Designing a minibinder against a germin-like protein

An exposed protein strand poses a double chemical problem: its backbone needs hydrogen-bond partners, while its mixed charged and nonpolar side chains need compatible neighbors. The target here, a germin-like protein from the BOP clade, offered such a site to a 66-residue minibinder. All structures and binding outcomes were computed, and none was tested by experiment.

Target sequence: MELDVAEWPGVNTLGVSMNRVDFAPGGTNPPHVHPRATEVGIVLRGELLVGIIGTLDTGNRYYSKVVHAGETFVIPRGLMHFQFNVGKTEATMVVSFNSQNPGIVFVPLTLFGSNPPIPTPVLVKALRVDTGVVELLKSKFTGGY

Starting binder: MRLFFDEDDVEELKEALDEGDDRRARRVARRMERKFERRLGWRVRTKLRARRLFGGDVYIYHLIFV

Predicted starting complex, target first:
Amino acid sequence: MELDVAEWPGVNTLGVSMNRVDFAPGGTNPPHVHPRATEVGIVLRGELLVGIIGTLDTGNRYYSKVVHAGETFVIPRGLMHFQFNVGKTEATMVVSFNSQNPGIVFVPLTLFGSNPPIPTPVLVKALRVDTGVVELLKSKFTGGY
Amino acid sequence: MRLFFDEDDVEELKEALDEGDDRRARRVARRMERKFERRLGWRVRTKLRARRLFGGDVYIYHLIFV
Repeated sequence: MELDVAEWPGVNTLGVSMNRVDFAPGGTNPPHVHPRATEVGIVLRGELLVGIIGTLDTGNRYYSKVVHAGETFVIPRGLMHFQFNVGKTEATMVVSFNSQNPGIVFVPLTLFGSNPPIPTPVLVKALRVDTGVVELLKSKFTGGY
Repeated sequence: MRLFFDEDDVEELKEALDEGDDRRARRVARRMERKFERRLGWRVRTKLRARRLFGGDVYIYHLIFV
């Protein structure tokens, strides 16, 4: 569920925005992309595993680091990434974007929870699994996250 | 510790989101916007958008500066 307390279509004047993100232990900000912005973050409390997947020409290189309180990380524009709370207590990070509208694409949600759905045969071929596996995955995303 | 927002407001917002109380969530979020604007000390308006994932495992508070 997403709350938007005001709508100002087309207002994008200062070129920056920020997130605060709170994570319960084991909480995951799932694999996602910000198509219109680079992200710079700092962990304020706890410890987060931050993972980034590079482009195809890097061999889809997986880079990760456990980022502790006081430490920073950078997500280059357009790269798929995630954060995961590896600690036993709540973690908090703050991130900045060089866009007021960075966008967000939650990759599992786009694959399995789009509206209307991606046709199952496309995903069968793309994922190299049987129809039943694709339909099971789709069933997990009917309500989003 | 004060992590960007007044933590009492954060807890009230989480509660409203958990209960699906949209009117209260919007009211709390507008209060958080006003408080954040005062802290900036600038003539900059802010907009807050909140997102709850996995039944409350993760909360995302997105601030837009206008």

Initially, the binder's second strand paired with the target backbone from M18 to A24, while its N-terminal loop and first helix lay near target R20. Each variant was built on the running best and compared with it. Mutated positions always belong to the binder.

The first variant, R to L at position 26, E to I at 33, V to R at 44 and L to N at 53, was predicted to weaken binding. Binder L53 had rested against target F106 and Y145, and polar asparagine may have suited those rings poorly. No reliable bound structure emerged, leaving the cause uncertain.

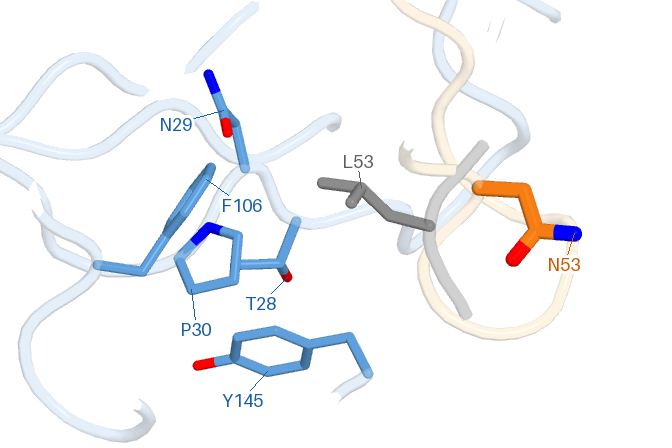
L to N at position 53 near target F106 and Y145, with the old side chain gray, the new one orange and target residues blue. Only one of the repeated predictions is pictured each time, with dashes for its possible hydrogen bonds; a bond that most other predictions lack is treated as absent in the text.

Changing M to K at position 1, L to I at 3, V to T at 10 and F to M at 65 left predicted binding about the same. In the N-terminal loop, isoleucine preserved leucine's nonpolar contact with target L44 and T92. Methionine 65 kept target M18 but lost V16 and S17.

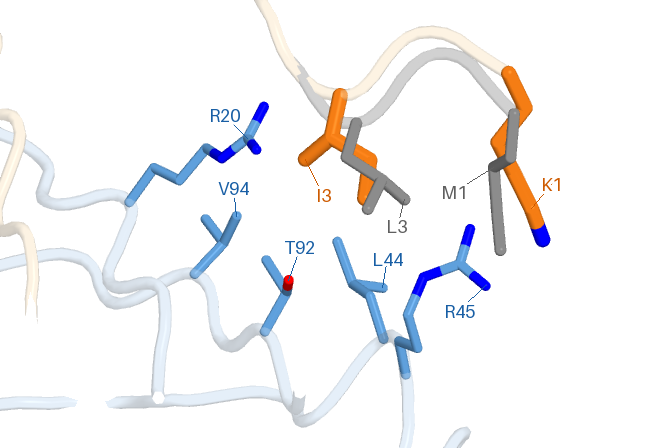
L to I at position 3 and M to K at 1, near target R20, L44 and T92.

E to Q at position 7 with D to E at 57 was predicted to be harmless. Neutral glutamine gave up the first helix's salt bridge to target R20, suggesting it was dispensable. Position 57 bonded to target A24 through its backbone, which either acid could supply.

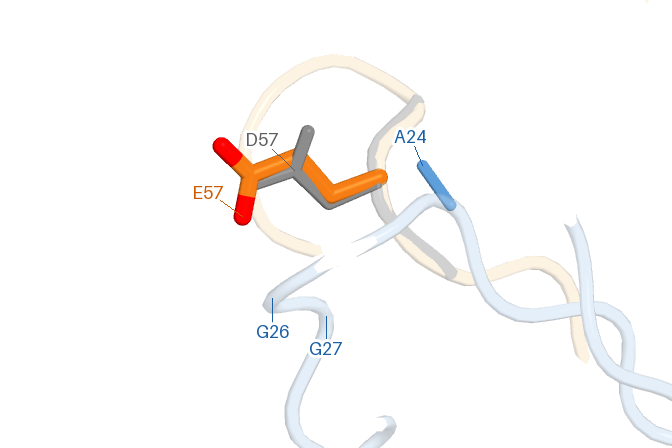
D to E at position 57, near target A24 and G27.

The calculation was indifferent to F to Y at position 4, R to Y at 26, L to M at 48 and F to M at 54. Flexible, nonpolar methionine 54 retained the loop's contact with target P30 and Y145. Tyrosine 4 lost phenylalanine's hold on target M18, R20 and V94 without evident net cost.

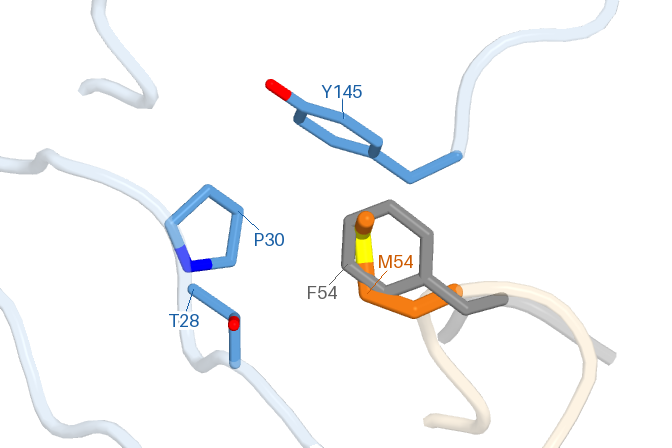
F to M at position 54, near target P30 and Y145.

With E to A at position 7 and K to R at 14, expected affinity hardly moved. The salt bridge from position 7 again disappeared. Arginine 14, in the same helix, maintained lysine's bridges to target D22 and E90, although it approached the like-charged target R20.

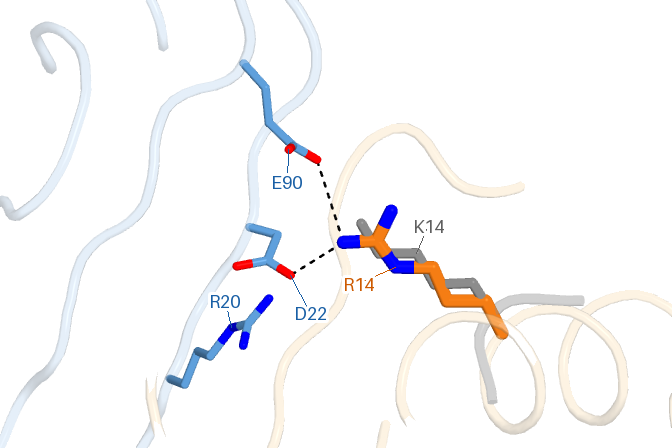
K to R at position 14, near target R20, D22 and E90.

K to R at position 47 and H to Q at 62 left the modelled interaction essentially unchanged. Either base at 47 lay against target W8. On the pairing strand, glutamine still touched target N19 but lacked histidine's hydrogen bonds to M18 and N19, which therefore seemed nonessential.

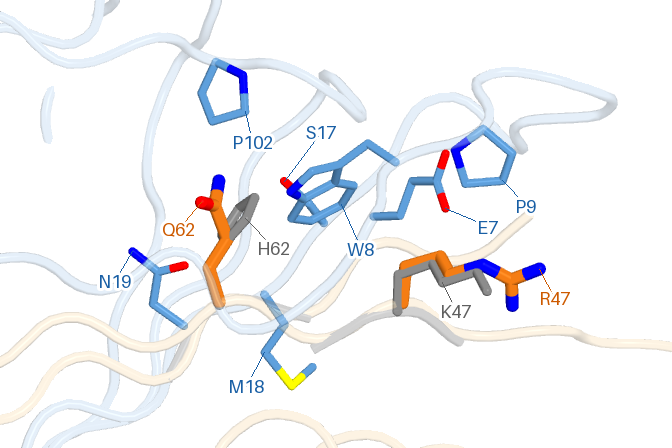
H to Q at position 62 and K to R at 47, near target W8, M18 and N19.

V to I at position 44 with V to L at 58 was predicted to strengthen binding, and became the running best. On the pairing strand, valine 58 had touched target F23, G27 and T28, whereas leucine reached V21, F23 and N29. Its longer nonpolar side chain plausibly filled this patch better. Isoleucine 44 made no lasting target contact, but the mutations were not tested separately.

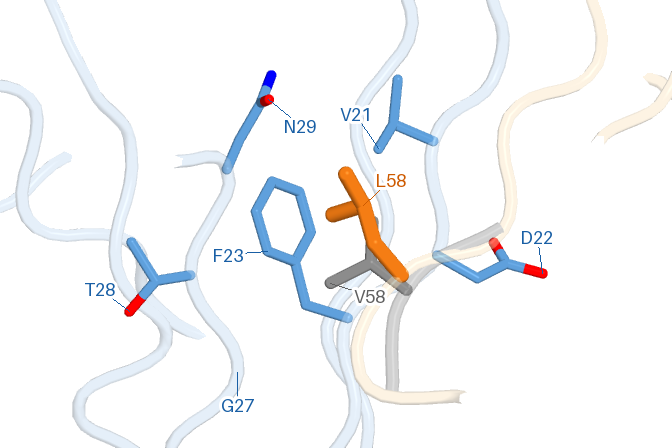
V to L at position 58, near target V21, F23 and N29.

The calculation favored F to L at position 4, F to M at 36, T to V at 46 and V to Q at 66, and all were carried forward. Leucine 4 kept target V94 but lost M18 and R20. Terminal glutamine 66 only grazed target V11, where valine had packed, and positions 36 and 46 stayed off the interface. These contacts did not explain the gain.

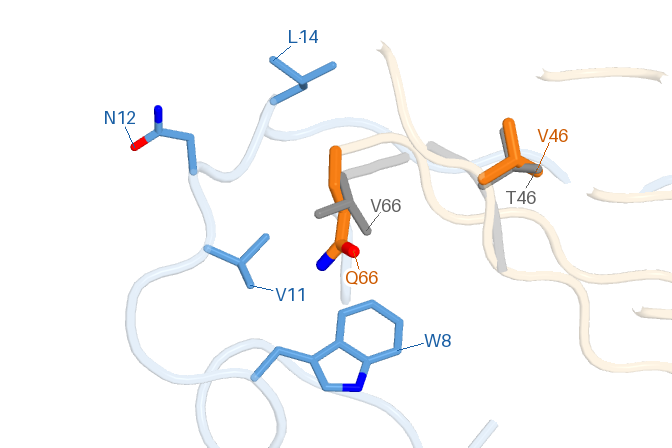
V to Q at position 66 and T to V at 46, near target W8 and V11.

E to R at position 11 and K to D at 35 were expected to enhance affinity, and both joined the running best. Neither helical position touched the target consistently, before or after. The charge reversals might have acted within the binder, but the contacts offered no explanation.

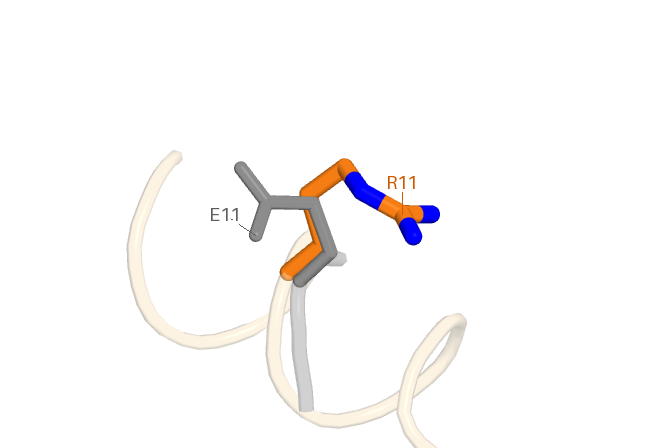
E to R at position 11, with no target residue close enough to draw.

Predicted binding held steady with L to M at position 3, K to R at 14, D to N at 57 and Y to F at 61. Methionine 3 preserved leucine's contacts and added target R45. Phenylalanine 61 lost tyrosine's hydrogen bond to target D22 but still lay against R20, suggesting that the ring mattered more than the hydroxyl.

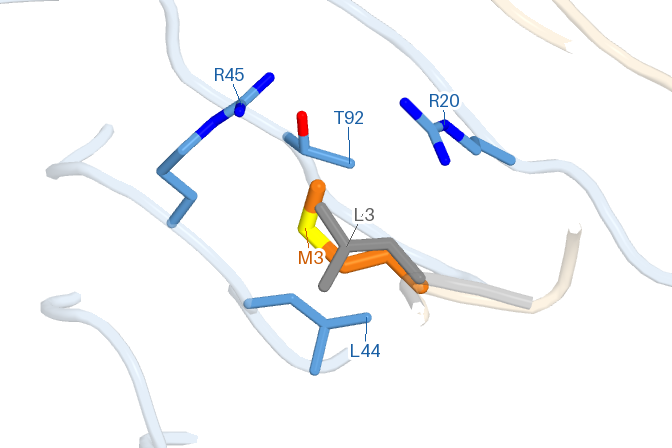
L to M at position 3, near target R20, L44, R45 and T92.

The modelled interaction got weaker with L to I at position 53 and F to Y at 65. Isoleucine, on the first strand, kept target Y145 but lost F106, as did neighboring binder F54. Tyrosine 65 retained target M18 and exchanged S17 for V16. Altered branching or the added hydroxyl could have been responsible.

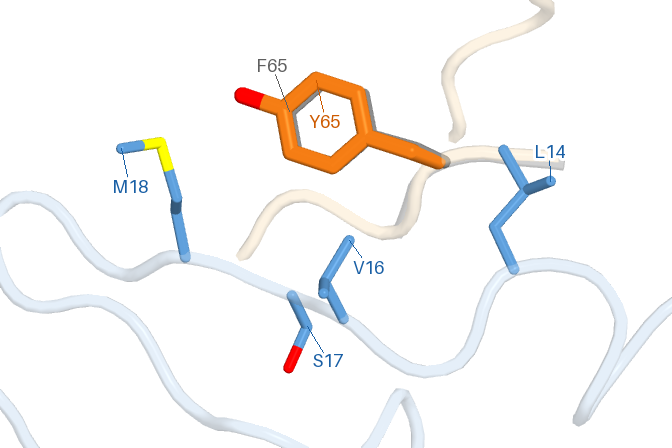
F to Y at position 65, near target V16, S17 and M18.

E to L at position 7, R to Q at 51, F to L at 54 and I to T at 60 were predicted to be very harmful. Leucine 7 lost the salt bridge, a loss tolerated earlier, and position 51 had no stable target contact. Leucine 54 lost target F106 and L109, while threonine 60 kept V21 but lost N19. Reduced nonpolar coverage at these two positions was a plausible cause.

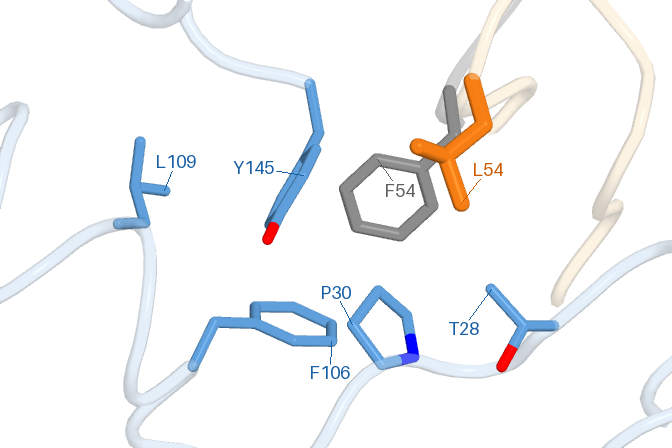
F to L at position 54, near target P30, F106, L109 and Y145.

V to Y at position 10 with Y to Q at 61 was strongly disfavored by the calculation. Tyrosine 10, in the first helix, gained a hydrogen bond to target D22. Glutamine 61 kept its backbone pairing but lost the side-chain contacts with target R20 and D22, and binder L3 lost target L44 and T92. Removing one ring or crowding in another may have disturbed this region.

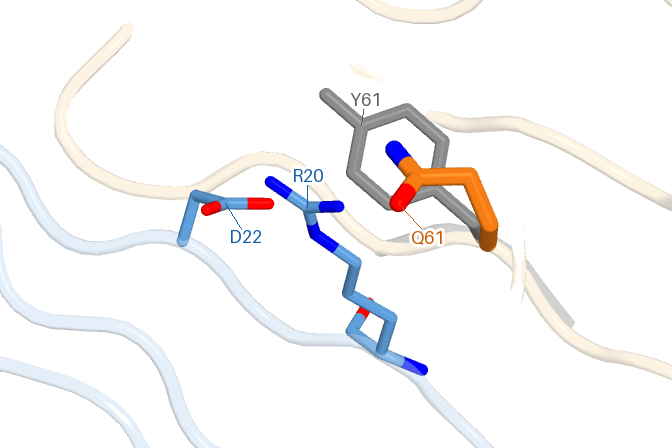
Y to Q at position 61, near target R20 and D22.

L to E at position 3 and R to E at 43 were expected to reduce affinity sharply. Glutamate 3 formed a salt bridge with target R45 but no longer packed against R20 or T92, while loop position 43 remained off the interface. The charge pair probably failed to repay the cost of placing a carboxylate beside target L44.

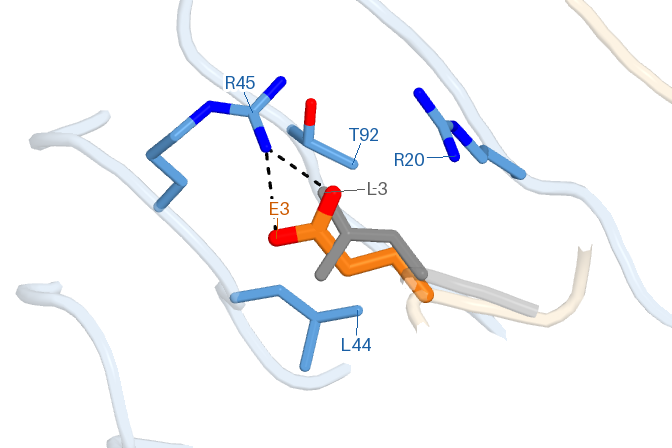
L to E at position 3, near target R20, L44, R45 and T92.

L to Y at position 3 with W to G at 42 was predicted to be helpful, giving a new running best. Tyrosine retained leucine's contacts with target R20, L44 and T92 and added R45. A broad ring may suit these arginine flanks, although methionine had also reached R45 without a net gain. Loop position 42 had no persistent target contact but could have contributed indirectly.

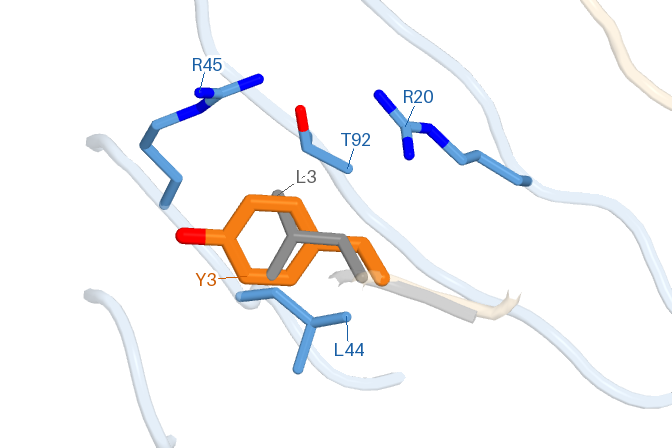
L to Y at position 3, near target R20, L44, R45 and T92.

Predicted binding weakened greatly with V to T at position 10 and L to F at 63. Threonine still touched target R20 and had been tolerated in an earlier variant, pointing tentatively to position 63. There, phenylalanine kept the backbone bond to target M18 but lost leucine's side-chain packing. Binder Y3 also lost target L44 and R45, suggesting that the bulkier ring disturbed its surroundings.

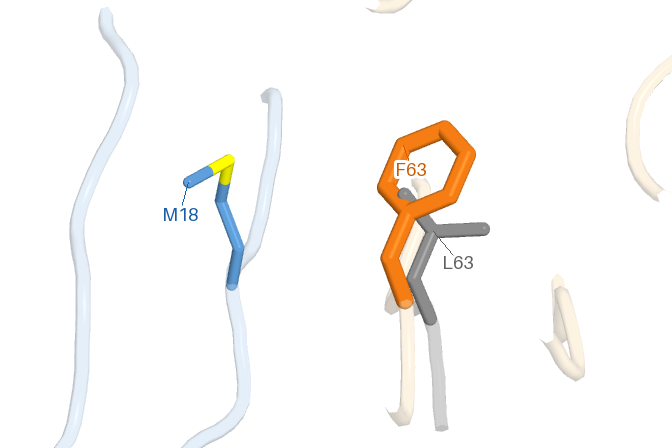
L to F at position 63, near target M18.

The overall best carried Y3, L4, R11, D35, M36, G42, I44, V46, L58 and Q66. It had a confidently modelled interface and was predicted to bind far better than the start.

Final binder: MRYLFDEDDVRELKEALDEGDDRRARRVARRMERDMERRLGGRIRVKLRARRLFGGDLYIYHLIFQ

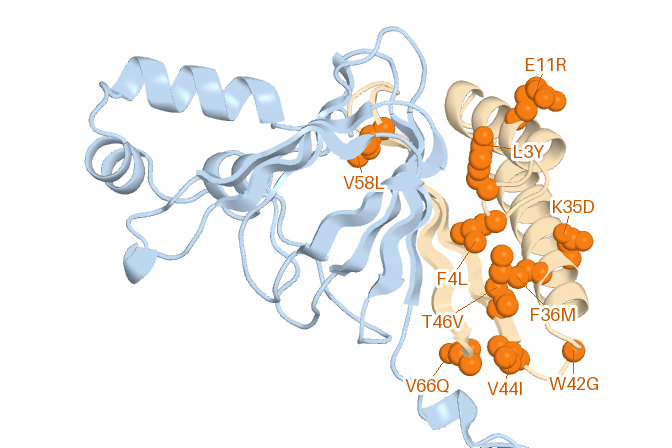
The final complex, with the target pale blue, the binder pale orange and side chains that differ from the start as orange spheres.

For this target, the predictions favored a binder strand spanning positions 57 to 63, paired with the backbone of target M18, R20, D22 and A24. They favored leucine at 58 against target V21 and F23, isoleucine at 60 against V21, an aromatic ring at 61 over R20, and leucine at 63 beside M18. Around that strand, they favored a large uncharged residue at 3, especially tyrosine, a base at 14 for target D22 and E90, and phenylalanine at 54 against target P30 and F106. Because mutations came in groups, these preferences remained inferences. The choices to avoid, each seen in a disfavored variant, were an acid at 3, polar replacements at 60 or 61, added bulk at 10 or 63, and loss of leucine at 53.